Tuning a Nanobody Against the Toxin RelE

The starting design was a nanobody modelled against the strands and adjoining loops of RelE, an addiction module toxin from Methanobrevibacter.

Target: MKKYKIQIIRKYKNYLDDLKKSNLSLQNQLCDKIKEIQKNPYKSKFKTIKNTDGCRRARSGDYRIIYFVERETIFITKIDLRKNIYKSNSNVKNFNNNIT

Starting design: EVQVVESGGGLVQPGGSLRLSCAASGFTFGDVDVNMGWYRQAPGNQHERVAIILSDGSTDYPDSVKGRFTISRDNAKNTGYLQMNSLKSEDTAVYYCAAKVIYDFPKTYWGQGTQVTVSS

In silico complex, binder last:
């Protein structure tokens, strides 16, 4: 009933666009999961992540999709393999200290 | 260190106007996606969001301030704004800026607050 807008941060929008050429099957798999999130971002299988500002995770095979909801917009903030999803990068140092 | 700092509060008569500023440091609006909001709290009340601007520029306001308050931002100055017109005594509160910086795991940064008093 409620319609959600999807916004994907530029890094992962570019990643998905590149997948159209390099791995269309994976691109379709991830995009199908994003459509499922769009239909109902609060499904119980989309678990909340402790010590994040309202983030949730969805599973797509070996991949994880991290997102949060603000107003009627779903912000997709990370797409990566399960083993990499919580690894630090230069702009999340404090998050890693709080998460691990 | 990411920081947001409010300014522009003060005493104003009913019907008057004020413009609040929220200066950001430690990140650049054009380099990262940011959702910004203005919140207020009067004594004895809970925090109320009075404006939000999303990273795509879309805005939203509660009915209590719609048509009187306008949120904006200037990427070149790394600053957000709240223009408050037609102020009423019930607008008296401490106003806070919040910036939600959208990293892989987003983080919200709050300012210290600025007092707005609407009184004769």
């Amino acid at each position: 009933m409620k319609k959600y807008k999807i916004q994907i941060i530029r890094k992962y929008k570019n990643y998905l666009d590149d997948l159209k050429k390099s791995n269309l099957s994976l691109q379709n798999q991830l995009c199908d999961k994003i459509k499922e999130i769009q239909k109902n971002p609060y499904k119980s299988k989309f678990k909340t992540i402790k010590n994040t500002d309202g983030c949730r995770r969805a599973r797509s095979g070996d991949y994880r999709i991290i997102y949060f909801v603000e107003r009627e917009t779903i912000f997709i903030t990370k797409i990566d393999l399960r083993k990499n999803i919580y690894k630090s990068n230069s702009n999340v140092k404090n998050f890693n200290n709080n998460i691990t | 260190e990411v920081q947001v700092v409010e300014s522009g509060g003060g005493l104003v008569q009913p019907g008057g106007s004020l413009r609040l500023s929220c200066a950001a440091s430690g990140f650049t609006f054009g380099d990262v996606d940011v959702n910004m909001g203005w919140y207020r709290q009067a004594p004895g009340n809970q925090h109320e969001r009075v404006a939000i601007i999303l990273s795509d520029g879309s805005t939203d306001y509660p009915d209590s301030v719609k048509g009187r308050f306008t949120i904006s931002r200037d990427n070149a100055k790394n600053t957000g704004y709240l223009q408050m017109n037609s102020l009423k005594s019930e607008d008296t509160a401490v106003y806070y800026c919040a910036a939600k910086v959208i990293y892989d795991f987003p983080k919200t940064y709050w300012g210290q607050g600025t007092q707005v008093t609407v009184s004769s």

Numbering is sequential along each chain, not by an antibody scheme, and residues are the nanobody's unless assigned to RelE. CDR3 covered a hydrophobic surface including RelE Ile66, Phe68 and Phe75, CDR2 met RelE Lys5, Gln7 and Arg71, and CDR1 reached RelE Arg10. All structures and outcomes here were predicted by computation, and none was measured.

Under L54Q/D104Q, predicted affinity went down. Leu54 in CDR2 had rested against RelE Phe75, and Asp104 in CDR3 had formed a salt bridge with RelE Lys78, which neutral glutamine cannot do. The variant could not be placed reliably, and neither replacement could be blamed alone.

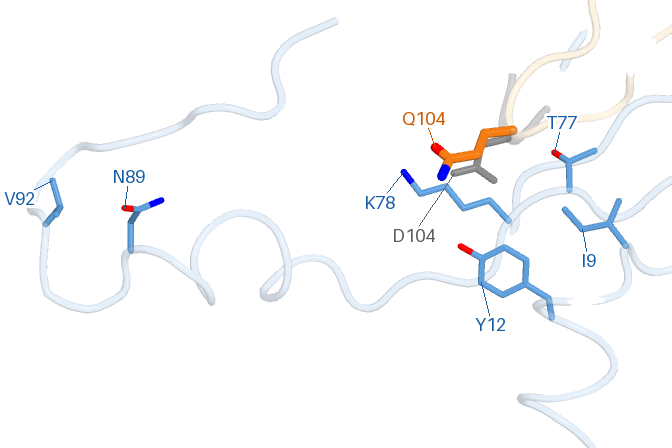
D104Q near RelE Thr77 and Lys78, with the old side chain gray, the new one orange and target residues blue. These views use one predicted model apiece and draw its polar contacts as dashes; the text counts only contacts that most of the models share.

When it came to S58G/T59Q, modelled binding stayed where it was. Both CDR2 residues had only grazed RelE Arg71, so losing those contacts probably cost little.

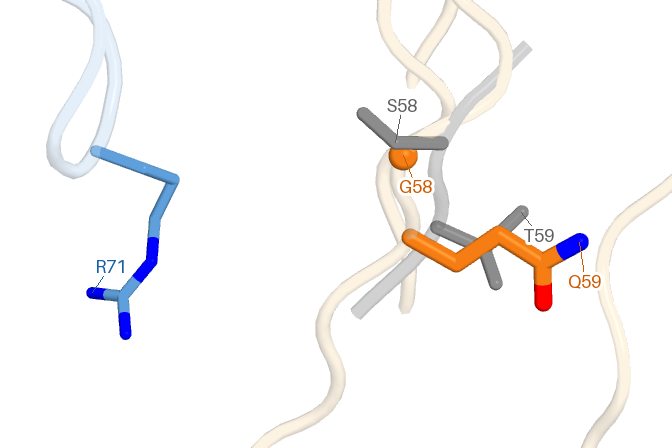
S58G/T59Q near RelE Arg71.

D33E seemed not to matter for predicted binding. The longer CDR1 side chain exchanged a salt bridge with RelE Arg10 for a hydrogen bond to RelE Gln7 and packing against RelE Ile9, apparently an even trade.

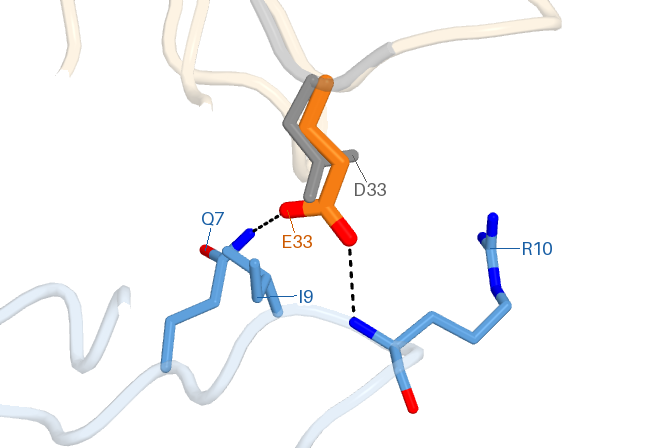
D33E near RelE Gln7, Ile9 and Arg10.

Computationally, D33E/N35Y bound less favorably than the starting design and had no dependable pose. Since D33E alone was neutral, suspicion fell on Tyr35 in CDR1, perhaps too bulky for the place Asn35 occupied against RelE Phe75.

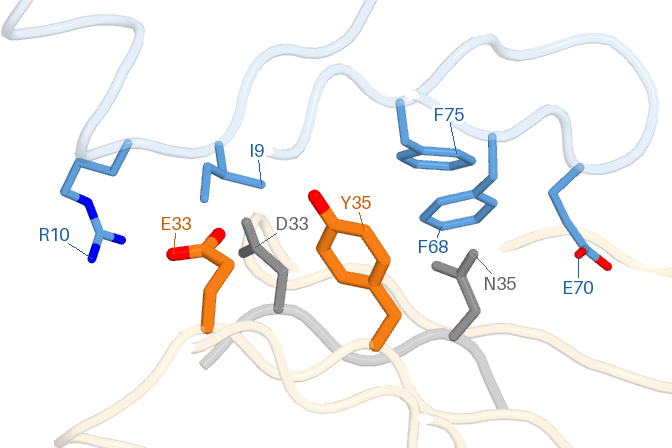
D33E/N35Y near RelE Arg10, Phe68 and Phe75.

Under D104L, predicted affinity fell sharply, and no convincing pose emerged. Leucine could reproduce neither the salt bridge to RelE Lys78 nor the hydrogen bond to RelE Asn89, suggesting that this site suited a small, charged side chain.

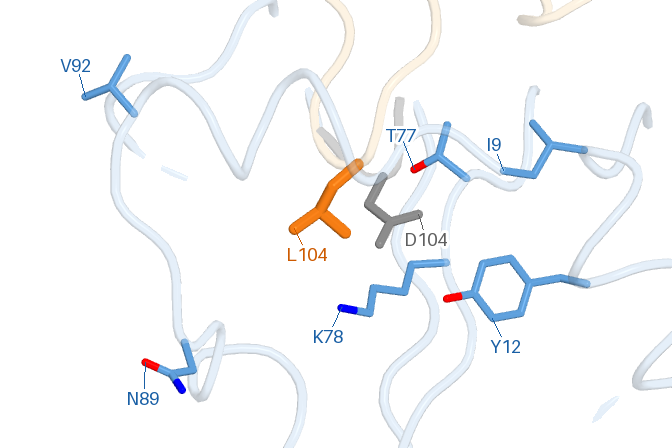
D104L near RelE Thr77, Lys78 and Asn89.

With L54D/Y109F, modelled binding got better, and this variant replaced the starting design as the current lead. Asp54 kept leucine's contact with RelE Phe75 and added a salt bridge to RelE Arg71. In CDR3, Phe109 met RelE Phe95, whereas tyrosine had lacked a steady partner. CDR1 gained hydrogen bonds to RelE Arg10, although Arg49 and Asp60 lost their salt bridges. Either replacement could have supplied the benefit.

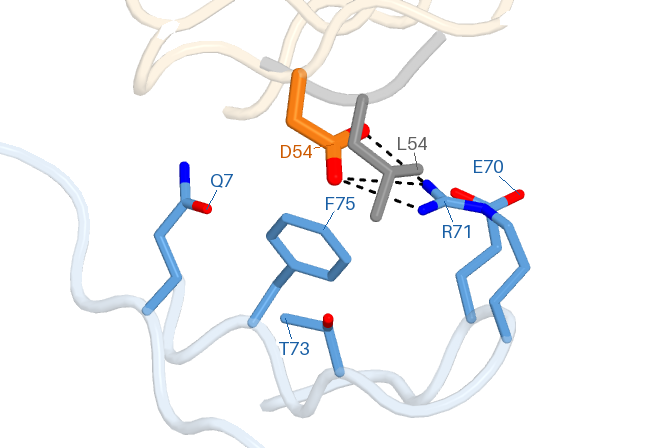
L54D near RelE Arg71 and Phe75.

I102L seemed to help predicted binding and was carried forward. In CDR3, isoleucine had touched RelE Ile9, Phe68, Phe75 and Thr77, while leucine kept only Ile9 and Phe68. Leucine branches farther from the backbone, which may have let the loop settle, as Asp104 gained a hydrogen bond to the backbone of RelE Asn89.

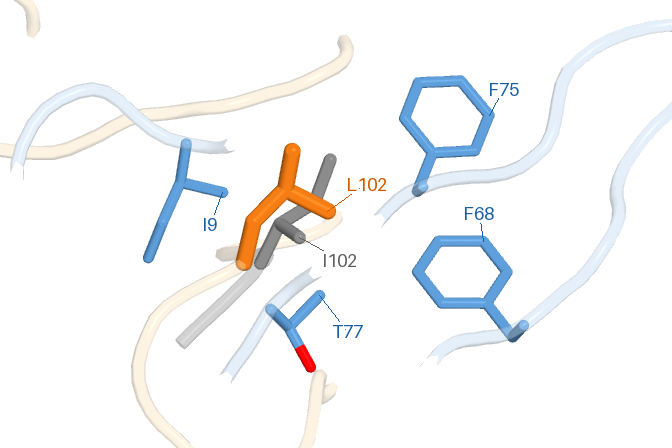
I102L near RelE Ile9, Phe68, Phe75 and Thr77.

Computationally, D33T/L102P bound far less favorably than the current lead, with no reliable placement. Threonine removed the charge that paired with RelE Arg10, while proline may have distorted CDR3 where leucine had met RelE Ile9 and Phe68. Their effects could not be separated.

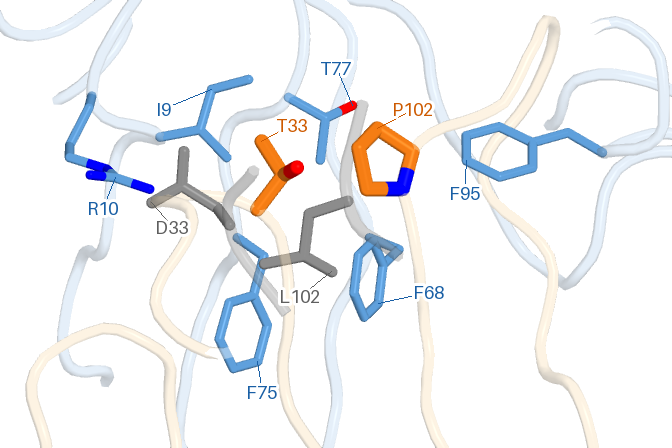
D33T/L102P laid onto the earlier design's pose, near RelE Ile9, Arg10 and Phe68.

Under K100L/V101R, predicted affinity dropped steeply, and the pose became uncertain. Lys100 had lain against RelE Phe68 while pairing with RelE Glu70, and Val101 had touched RelE Phe95. Removing a paired charge from CDR3 and adding one at a hydrophobic contact could both have hurt.

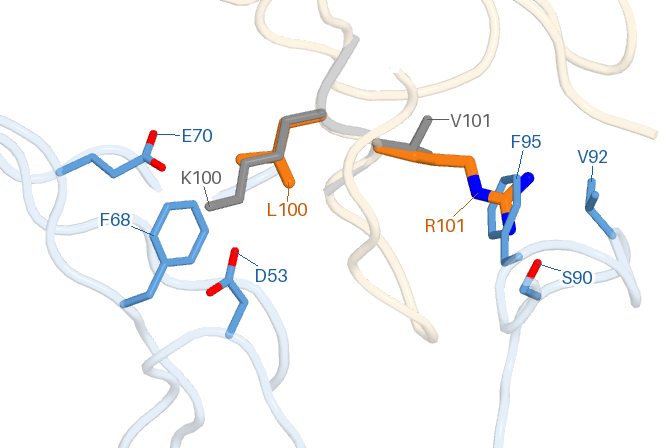
K100L/V101R laid onto the earlier design's pose, near RelE Phe68, Glu70 and Phe95.

When it came to D54L/F109Y, modelled binding got worse. This reversal kept the contact with RelE Phe75 but gave up the salt bridge to RelE Arg71 and a faint touch on RelE Phe95. Restored contacts with RelE Glu70 apparently did not compensate.

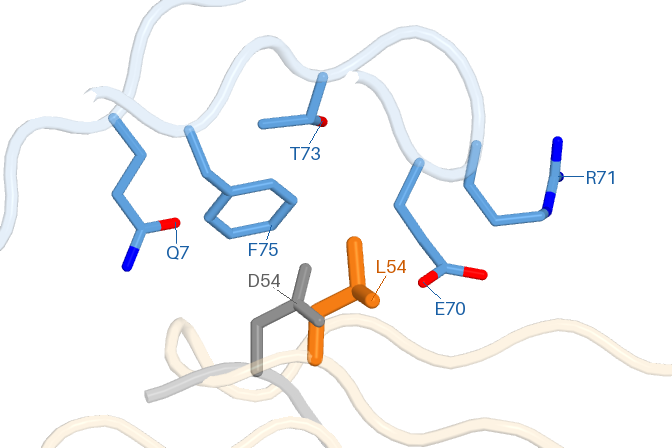
D54L near RelE Glu70, Arg71 and Phe75.

N35V seemed to hurt predicted binding badly. Valine still met RelE Phe75, but the nanobody shifted, and CDR3 lost contacts with RelE Thr77 and Asn89. Asparagine's shape or polarity may have helped set the binding orientation.

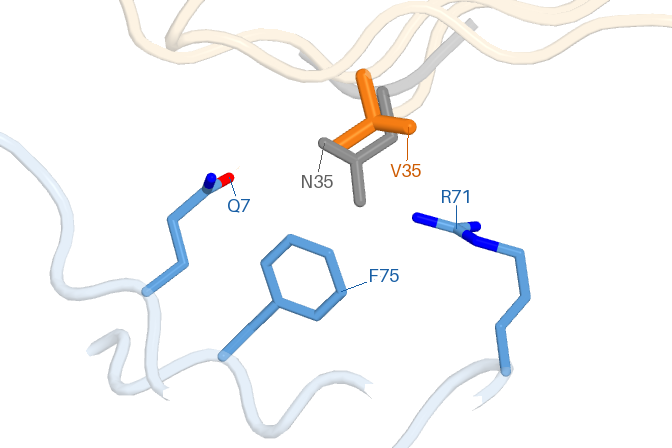
N35V near RelE Gln7, Arg71 and Phe75.

Computationally, K107I bound comparably to the current lead and was not kept. Lys107 in CDR3 had only brushed RelE Phe95, Asn96 and Asn98. Isoleucine settled against RelE Asn96, but this apparently peripheral contact brought no net gain.

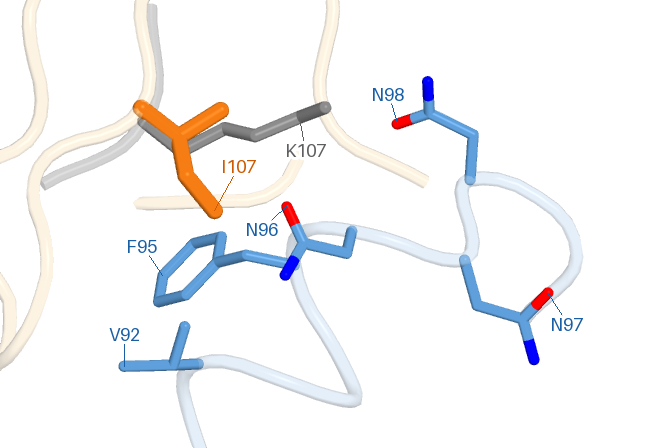
K107I near RelE Phe95, Asn96 and Asn98.

Under F105D/F109V, predicted affinity went down. Phe105 had nestled among RelE Thr52, Cys55, Ile66 and Tyr86, of which aspartate kept only Thr52, and the pose moved. A short, charged side chain probably suited this largely hydrophobic patch poorly, though Val109 also lost a light contact with RelE Phe95.

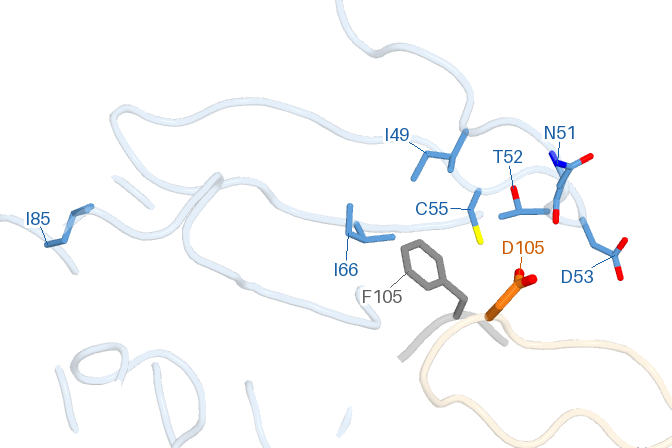
F105D near RelE Thr52, Cys55 and Ile66.

With G30A, modelled binding got better, and the variant became the current lead. Both residues made a backbone hydrogen bond to RelE Arg10, so direct contacts did not explain the gain. Alanine may have stiffened CDR1, and elsewhere Leu102 picked up RelE Phe75.

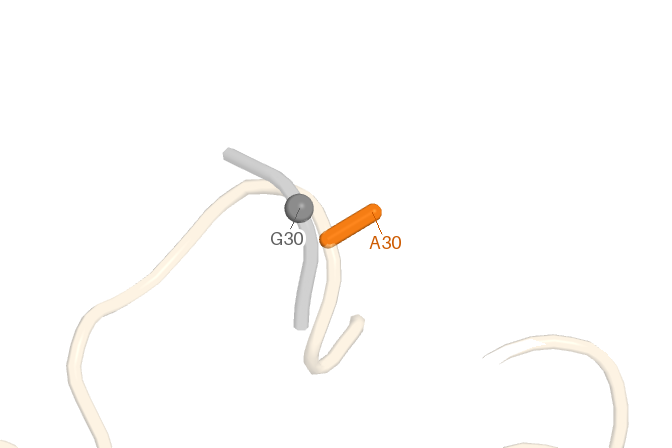
G30A, with no target residue close enough to be drawn.

N35M seemed to hurt predicted binding severely, although methionine reached RelE Phe68 and Glu70 as well as Phe75. Framework Arg49 now lay near RelE Arg71, a potentially repulsive pairing. Wider contact apparently did not make up for losing the small, polar asparagine.

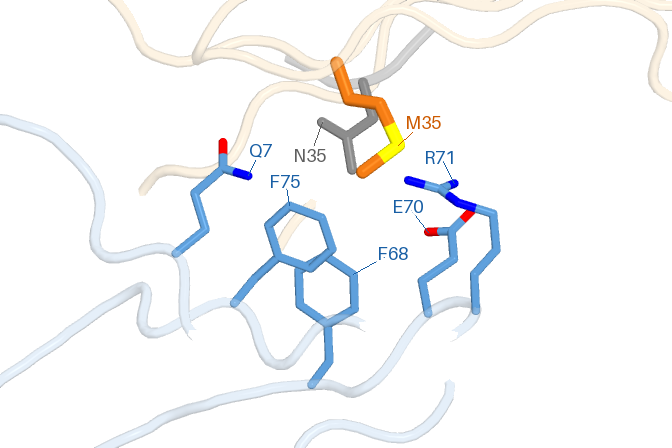
N35M near RelE Phe68, Glu70 and Phe75.

Computationally, L102I bound less favorably than the current lead. Isoleucine kept RelE Ile9 and Phe68 but traded Phe75 for Thr77. Because leucine had earlier prevailed without touching RelE Phe75, its advantage probably lay in shape more than in any single contact.

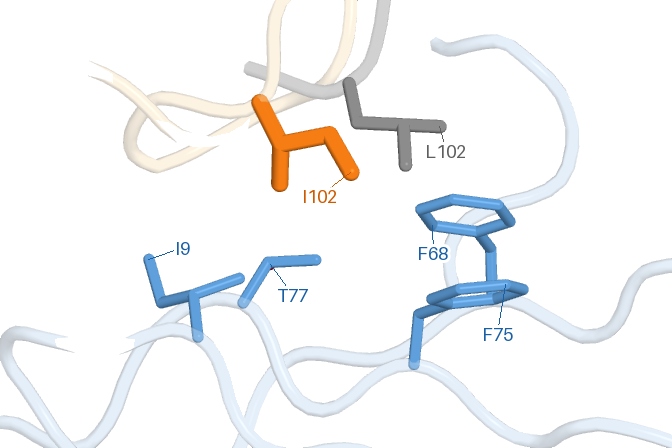
L102I near RelE Ile9, Phe68, Phe75 and Thr77.

Under D56Q, predicted affinity fell sharply. Glutamine in CDR2 still lay against RelE Gln7 but lost aspartate's backbone hydrogen bond to it and the salt bridge to RelE Lys5. Ser58 also released RelE Lys5, and Lys100 lost its bridge to RelE Glu70, suggesting that Asp56 anchored a wider polar network.

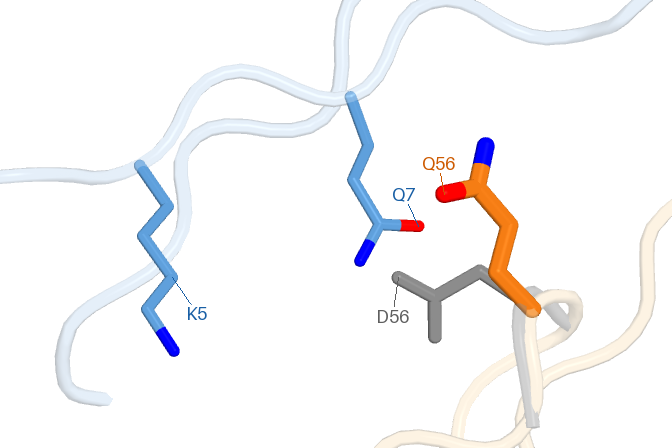
D56Q near RelE Lys5 and Gln7.

When it came to S58W, modelled binding got much worse. Serine's hydrogen bond to RelE Lys5 gave way to glancing contacts with RelE Lys5 and Arg71, and Arg49 again approached that arginine's like charge. Glycine had been tolerated in an earlier variant, before this bond appeared, so bulk, the lost bond or both could have been responsible.

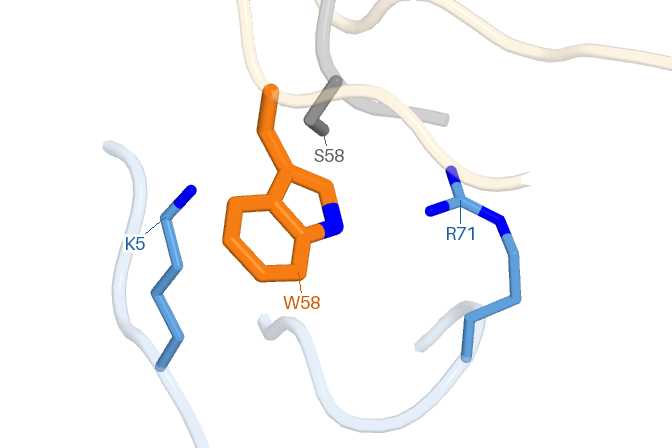
S58W near RelE Lys5 and Arg71.

The best design overall carried G30A/L54D/I102L/Y109F. It was predicted to bind far better than the starting design, with moderate confidence in its interface.

Final design: EVQVVESGGGLVQPGGSLRLSCAASGFTFADVDVNMGWYRQAPGNQHERVAIIDSDGSTDYPDSVKGRFTISRDNAKNTGYLQMNSLKSEDTAVYYCAAKVLYDFPKTFWGQGTQVTVSS

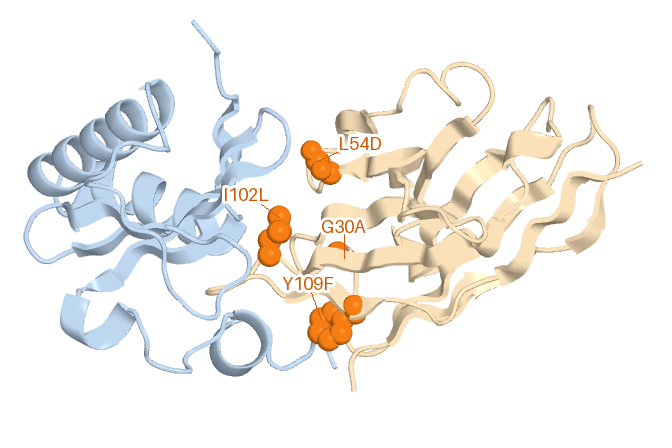
The final complex, with RelE pale blue, the nanobody pale orange and side chains differing from the start as orange spheres.

The predictions favored a hydrophobic CDR3 core ringed by complementary charges. In the core, leucine outperformed isoleucine at position 102 against RelE Ile9, Phe68 and Phe75, while aromatic Phe105 covered RelE Ile66 and Tyr86. Around it, Asp56 paired with RelE Lys5, Lys100 with RelE Glu70, and Asp33 with RelE Arg10, although glutamate was tolerated at 33. Asp54, facing RelE Arg71, was favored together with Phe109, and aspartate was preferred at 104 beside RelE Lys78. Small residues suited the other sensitive sites: alanine at 30, asparagine at 35 and serine at 58. The predictions argued against neutralizing Asp56 or Asp104, placing hydrophobic or bulky residues at 35, and crowding position 58. Less firmly, because those replacements came in pairs, they also disfavored proline at 102 and charges at 101 or 105.